# Designing a nanobody against Cohnella FtsJ

The target is a Cohnella protein annotated as cell division protein FtsJ, possibly just one domain of it.

Target sequence: MKNLFLDDKRVAPDGYVLVKSVRQCIEYLERNAVARLSLDYNLGKNKPKGYRVALYMVRRKKFPPHITIHSNSPRGRMKMYRLLARHKPKGVSLEIRPLPTPLK

Starting nanobody: QVKLEESGGGLVQAGGSLRLSCAASGSTSSIFLVGWFRQAPGKEREFVADITLIGGRTYYADSVKGRFTIYRDNYKNTVYLQMNSLKPEDTAVYYCNALTDEADGDYWGQGTQVTVSS

Predicted starting complex, target first:
């Protein structure tokens, strides 16, 4: 199984596959078994927010066992957290671990 | 901008079939996920089915699995919902939804009424 890191600017942690958009993230989730998913909220100007990956998981009832929200956006991370916490199965872990704002 | 237009709703007897269409216009090349939702009077809007347009992967709500089929026509920018073995509990307004790369919000159609009589 794979570990997936959604972020448009940061380097992925060791052992993580990097995806940079909601489209890339959803396509990866459809084709691969993912053990750990780490989500950002802001993914670039005029792009879908990471919240849309959370909605996708809820609608399809398909969750990685371990979900981290690493977004530094207070509103964005709480929006994703509330949605996932309300709908996730009991065996799915969910945590918030904000990361520093990446340099451009 | 994307505009979605649903059609194909109507009145049908239980056990019958309908095909809904969701036609997309405008900036359609960025659409990558299309879905159908429904809302019965006094109930929350619920997910019915969706399809990813690049991979063609489909997913269905348990209540419609085996009876409904979602599919696309690449030539017409149109996604269909074939509804077979219809039941009175399928009665609802059906809405099309699209997710694109070019905006941070979903696009929604205006809805089409489906009424299943006994």
């Amino acid at each position: 199984m794979k570990n997936l890191f959604l972020d448009d600017k940061r380097v992925a942690p060791d052992g993580y596959v990097l995806v940079k958009s909601v489209r890339q993230c959803i396509e990866y989730l459809e084709r691969n078994a993912v053990a750990r998913l780490s989500l950002d909220y802001n993914l670039g100007k005029n792009k879908p927010k990471g919240y849309r990956v959370a909605l996708y998981m809820v609608r399809r009832k398909k969750f990685p066992p371990h979900i981290t929200i690493h977004s530094n956006s207070p509103r964005g991370r709480m929006k994703m957290y509330r949605l996932l916490a309300r709908h996730k199965p009991k065996g799915v872990s969910l945590e918030i671990r904000p990361l520093p704002t990446p340099l451009k | 901008q994307v505009k979605l237009e649903e059609s194909g709703g109507g009145l049908v007897q239980a056990g019958g079939s309908l095909r809904l269409s969701c036609a997309a216009s405008g900036s359609t090349s960025s659409i990558f996920l299309v879905g159908w939702f429904r809302q019965a009077p006094g109930k929350e809007r619920e997910f019915v089915a969706d399809i990813t347009l690049i991979g063609g992967r489909t997913y269905y709500a348990d209540s419609v699995k085996g009876r409904f089929t979602i599919y696309r026509d690449n030539y017409k920018n149109t996604v269909y919902l074939q509804m077979n073995s219809l039941k009175p509990e399928d009665t609802a307004v059906y809405y099309c939804n699209a997710l694109t790369d070019e905006a941070d919000g979903d696009y929604w159609g205006q809805g089409t009424q489906v009424t299943v009589s006994s």

The site is rich in positive charge. Target helices supply V22, R23, I26, E27, E30, R31, R52, Y56, R59 and R60, while loops add N46, K47, P48, K49 and K61. Residues are numbered sequentially along each chain, not by an antibody scheme.

Every structure and outcome here is computed, and nothing is measured in a lab. Each design makes one mutation in the baseline, the best nanobody so far.

## CDR1 and CDR3 near the target's R23 and K49

Should we expect F32Q, in CDR1, to boost binding? No, a steep decline is predicted. The baseline's phenylalanine rests against the target's V22 and R23, whereas the glutamine design has no reliable pose. A flexible, polar side chain probably cannot replace a ring against valine and the hydrocarbon stem of arginine.

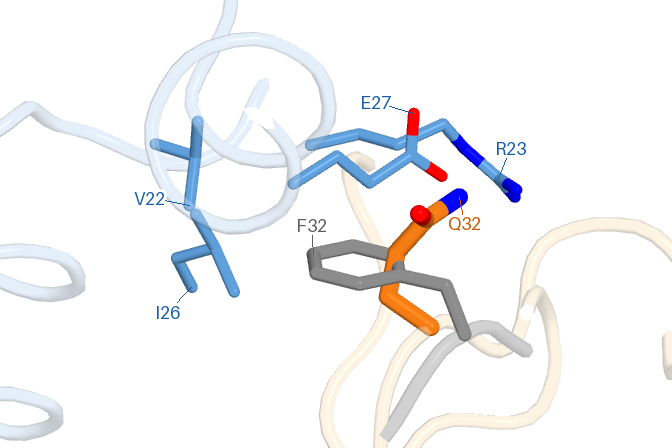
F32Q overlaid on the baseline pose, with the old side chain gray, the new one orange and target V22, R23, I26 and E27 blue. In every panel, a dashed line is a polar contact in that particular model; the text goes by what most predictions agree on, which may be fewer bonds.

Does D104G, in CDR3, make the nanobody bind better? No, it is predicted to bind far worse. The aspartate lies against the target's K49, and with glycine the complex cannot be modelled confidently. Losing that contact, loosening the loop, or both could be responsible.

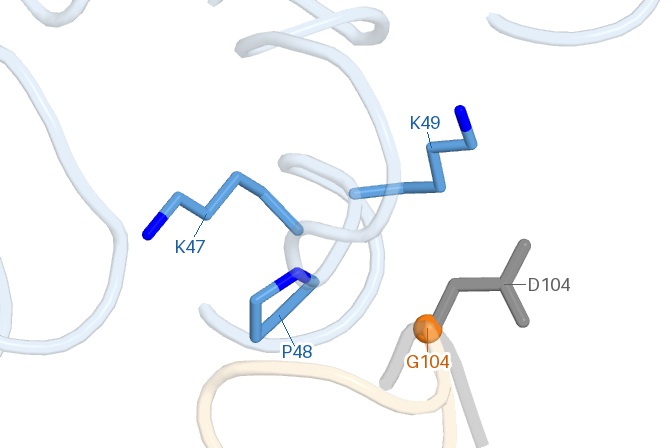
D104G overlaid on the baseline pose, near target K47, P48 and K49.

Does S30D, in CDR1, give a better or a worse binder? A much worse one, by prediction. The serine only grazes the target's R23, and the aspartate design finds no dependable pose. An acid beside arginine looks attractive, and the contacts do not explain the decline.

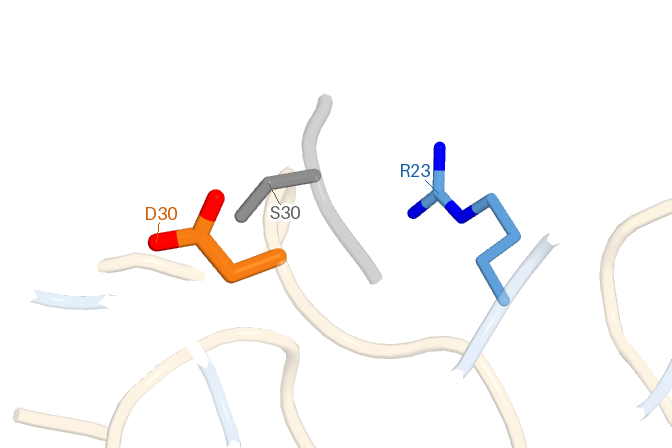
S30D beside target R23.

Is D101A, in CDR3, likely to strengthen binding? No, expect a large drop. The aspartate leans on the target's R23 and forms a salt bridge with it. Alanine cannot pair with a charge, and the pose becomes uncertain, suggesting that this bridge is an anchor.

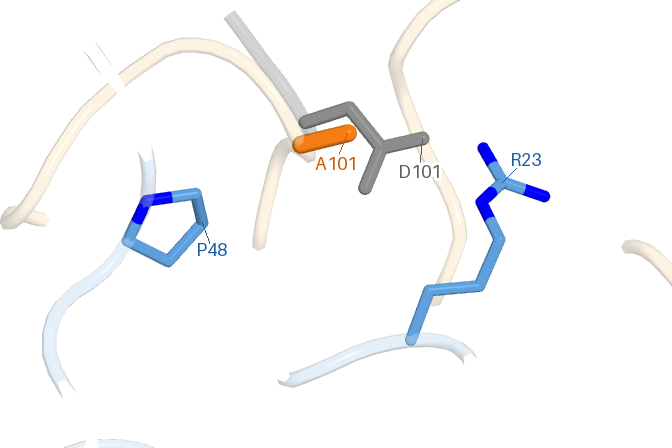
D101A overlaid on the baseline pose, near target R23 and P48.

Does F32Y help the nanobody bind? No, predicted binding is worse. Tyrosine keeps the contacts with the target's V22 and R23 and adds I26. Other contacts appear, but the nanobody's I54 leaves target R23 and its L99 leaves target R52. The added hydroxyl may rearrange the fit without improving it.

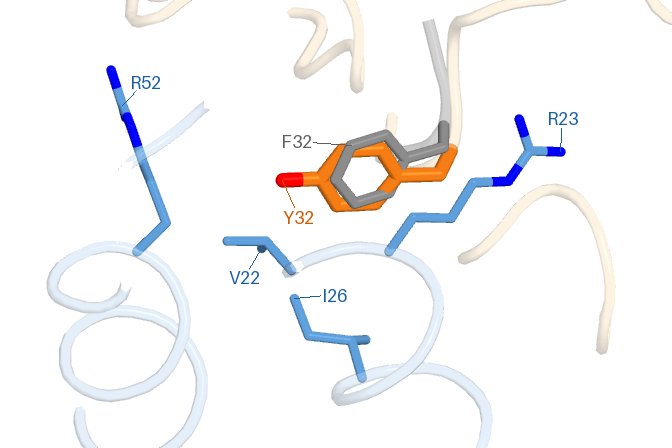
F32Y among target V22, R23, I26 and R52.

Which way does D104N move binding? Down, in the prediction. The neutral asparagine gives up the target's K49 and merely brushes its R52, which the nanobody's L99 no longer packs against. The negative charge may help position CDR3 in this baseline.

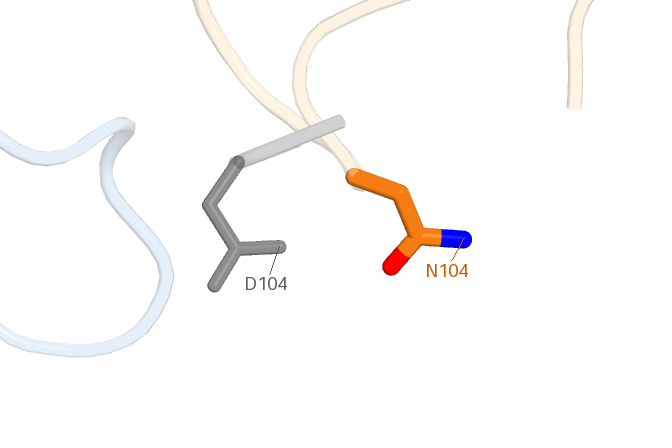
D104N with the baseline overlaid on the new pose and no target residue near enough to draw.

## CDR2 around the target's E30

Should we expect a boost from T52N? No, expect little change. Like threonine, asparagine both hydrogen-bonds to the target's E30 and packs against it, so it appears to do the same job. The baseline keeps threonine.

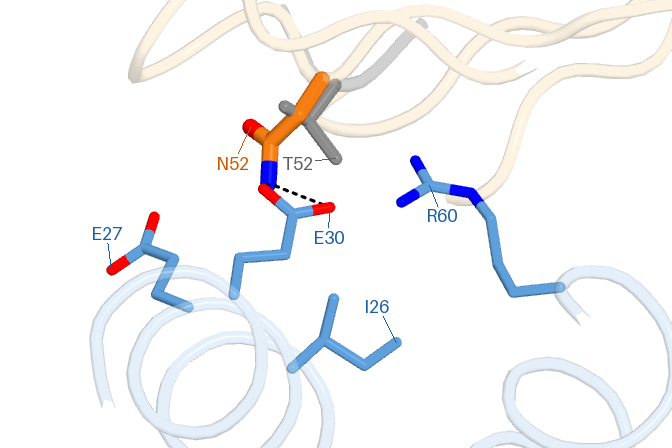
T52N with target I26, E27, E30 and R60.

Does T52S improve binding? No, it is predicted to bind worse. Serine keeps the hydrogen bond to the target's E30 but loses the packing. The pose shifts, taking the nanobody's F32 off target V22 and R23. Threonine's methyl group seems to help seat the loop.

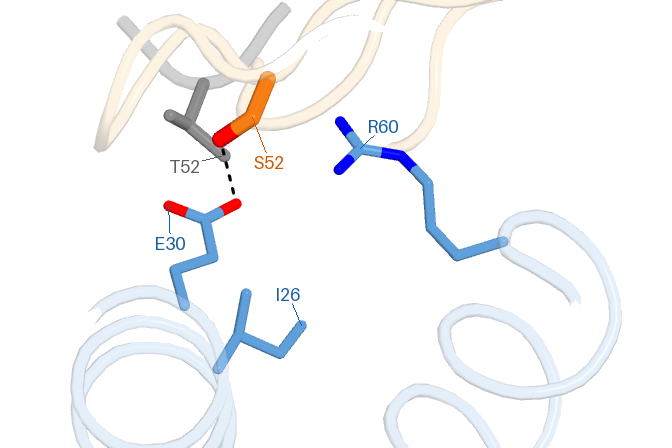
T52S with target I26, E30 and R60.

Does G55T make a better or a worse binder? A far better one, by prediction. Glycine hardly reaches the target's R31, whereas threonine packs against it and hydrogen-bonds to target E30. The nanobody's T52 also gains a hydrogen bond to target R60. A hydroxyl and a methyl plausibly suit this spot, serving the acid and the arginine stem together. This design becomes the baseline.

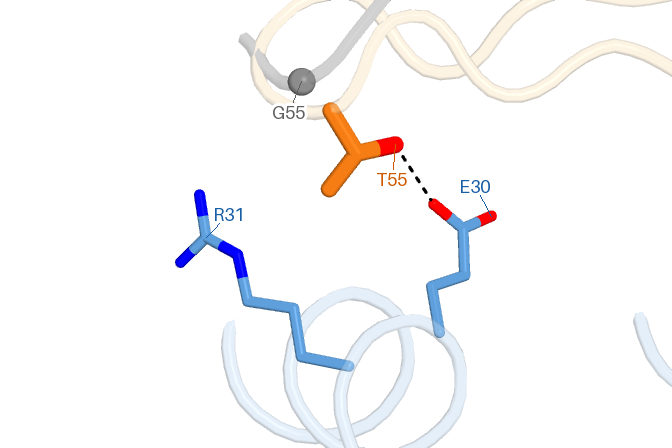
G55T beside target E30 and R31.

## The aspartates of CDR3

With T55 in place, should D104N boost binding? No, expect about the same. In this baseline the aspartate touches the target's N46 and K49 and salt-bridges the lysine, while asparagine only skims that loop. The bridge appears dispensable here, perhaps because CDR2 now holds more firmly. The baseline keeps aspartate.

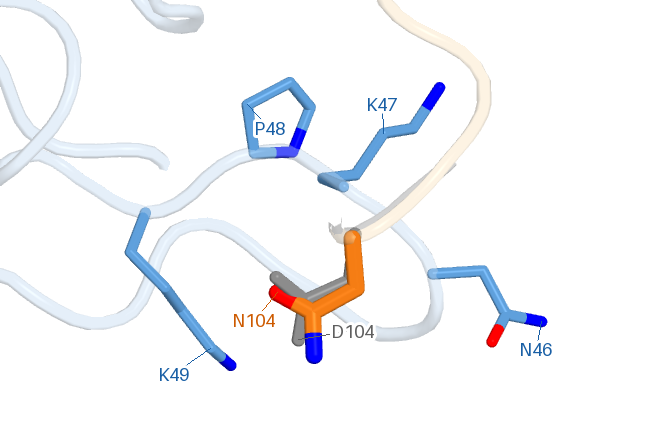
D104N near target N46, K47, P48 and K49.

Does D106N make the nanobody bind better? No, predicted binding falls sharply. The salt bridge to the target's R52 fades to a glancing contact. The nanobody's L99 also leaves that arginine, and its D101 loses a backbone hydrogen bond to target K47. Since asparagine is close to aspartate in shape, charge is probably what matters.

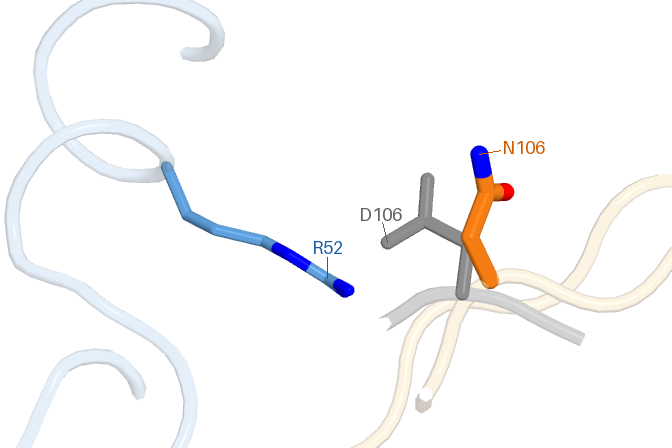
D106N beside target R52.

## The aromatic side chains

Is the nanobody better or worse with Y59V, in CDR2? Far worse, the prediction says. Tyrosine spans the target's R59, R60 and K61, but valine reaches only R60. The nanobody's T55 also loses its packing on target R31. A broad ring seems necessary to cover these long side chains.

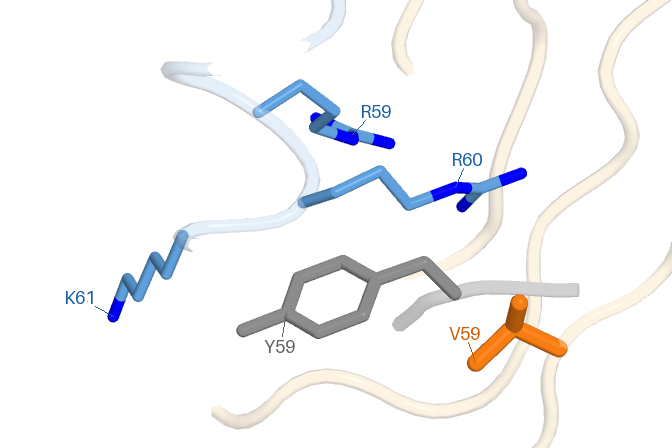
Y59V with target R59, R60 and K61.

Should we expect F32Y to boost binding in the T55 baseline? No, predicted binding is comparable. Either ring sits on the target's V22 and R23, although CDR3 gains contact with target P48 and loses backbone hydrogen bonds to target N46 and K47. The hydroxyl shows no benefit in either baseline, and phenylalanine stays.

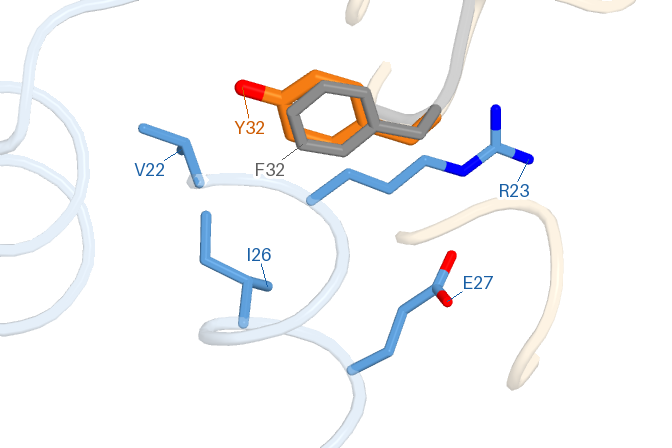
F32Y with target V22, R23, I26 and E27.

## CDR2 and the neighbouring CDR1

Does T52S improve binding alongside T55? No, it is predicted to bind far worse. Threonine packs on the target's E30 and hydrogen-bonds to both E30 and R60, while serine retains only the bond to E30. The missing methyl again seems to matter.

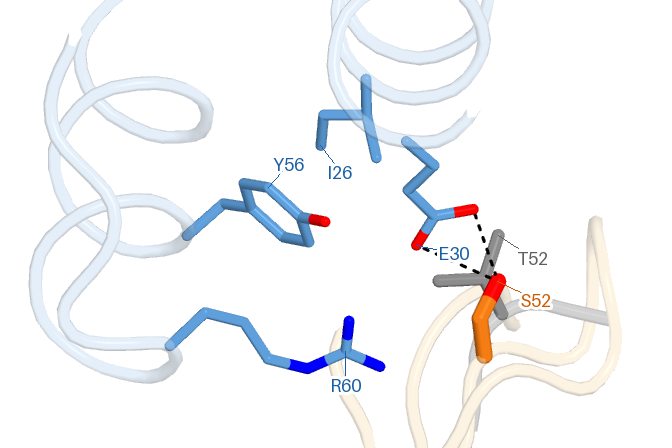
T52S among target I26, E30, Y56 and R60.

Does R57S, in CDR2, give a better or a worse binder? A better one, by prediction. Arginine hydrogen-bonds to the backbone of the target's E30 but puts a positive charge near target K62. Serine gives up that bond, keeps the E30 packing and its own backbone bond to target R60, and adds a side-chain bond to R60, which the nanobody's T52 releases. The new bond and reduced repulsion may both contribute. This design becomes the baseline.

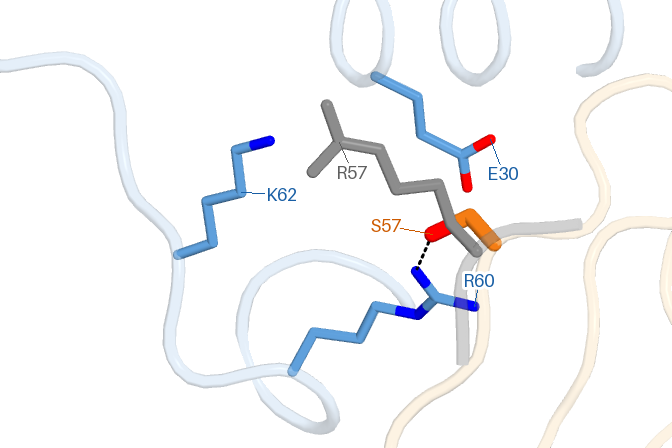
R57S with target E30, R60 and K62.

With S57 present too, is T52S likely to boost binding? No, expect a large decline. Position 52 again keeps its hydrogen bond to the target's E30 but loses the packing, and the nanobody's S57 stops packing there too. A hydroxyl alone appears insufficient in every baseline tested.

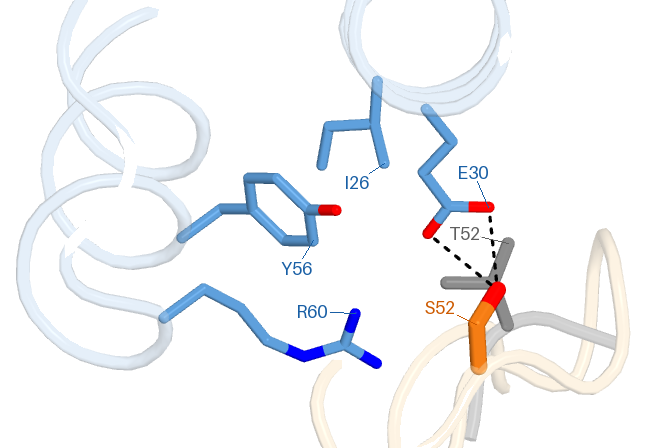
T52S in the S57 baseline, with target I26, E30, Y56 and R60.

Does V34M, in CDR1, help the nanobody bind? No, predicted binding is far worse. Neither side chain touches the target consistently, so direct contacts offer no explanation. The longer methionine may disturb the nanobody's own packing: its F32 trades target R23 for I26, and its S57 and D62 lose contacts with target E30 and K61, respectively.

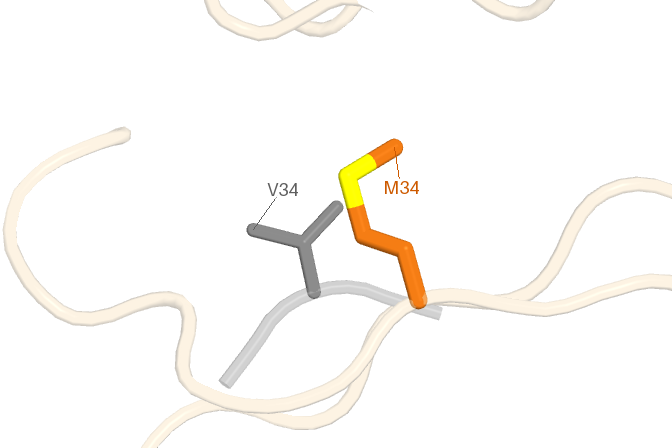
V34M, with no target residue near enough to draw.

Is the nanobody better or worse with S57K? Worse, in the prediction. Like arginine, lysine hydrogen-bonds to the backbone of the target's E30 and lacks serine's side-chain bond to target R60, which pairs with the nanobody's T52 again. A long, positive side chain probably suits this basic neighbourhood less well than a small, neutral one.

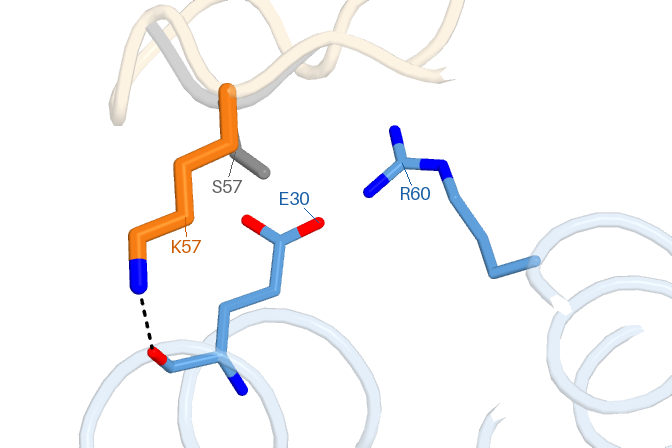
S57K with target E30 and R60.

## The interface as a whole

The best design carries G55T and R57S and is predicted to bind far better than the starting nanobody, with a confidently modelled interface.

Final nanobody: QVKLEESGGGLVQAGGSLRLSCAASGSTSSIFLVGWFRQAPGKEREFVADITLITGSTYYADSVKGRFTIYRDNYKNTVYLQMNSLKPEDTAVYYCNALTDEADGDYWGQGTQVTVSS

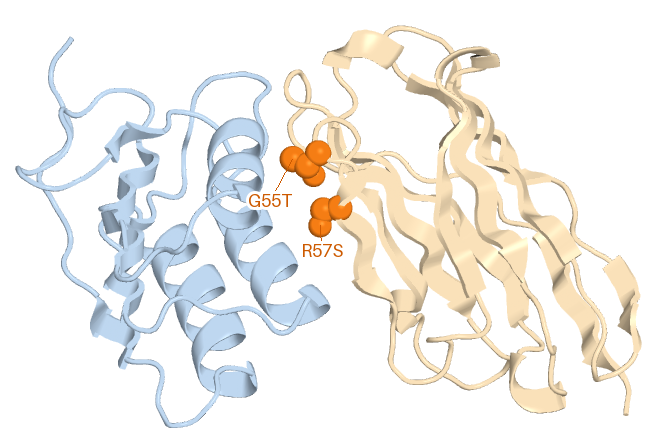
The final complex, with the target pale blue, the nanobody pale orange and the mutated side chains as orange spheres.

The predictions favor compact, neutral hydrogen-bonding side chains in CDR2 around the target's E30, R31 and R60: threonine at nanobody positions 52 and 55, and serine at 57. Position 52 needs to pack as well as bond, and asparagine also manages this in the starting nanobody.

They also favor aromatic rings at nanobody position 32, against target V22 and R23, and at 59, against target R59 and R60. Aspartates at nanobody positions 101 and 106 pair with target R23 and R52. The charge at 104 matters less once T55 is present.

The changes to avoid, by these predictions, are replacing either ring with a smaller side chain, neutralizing the nanobody's D101 or D106, and placing serine at 52, a positive charge at 57, glycine at 104 or methionine at 34. Even on this basic surface an extra acid is not automatically welcome, as S30D suggests.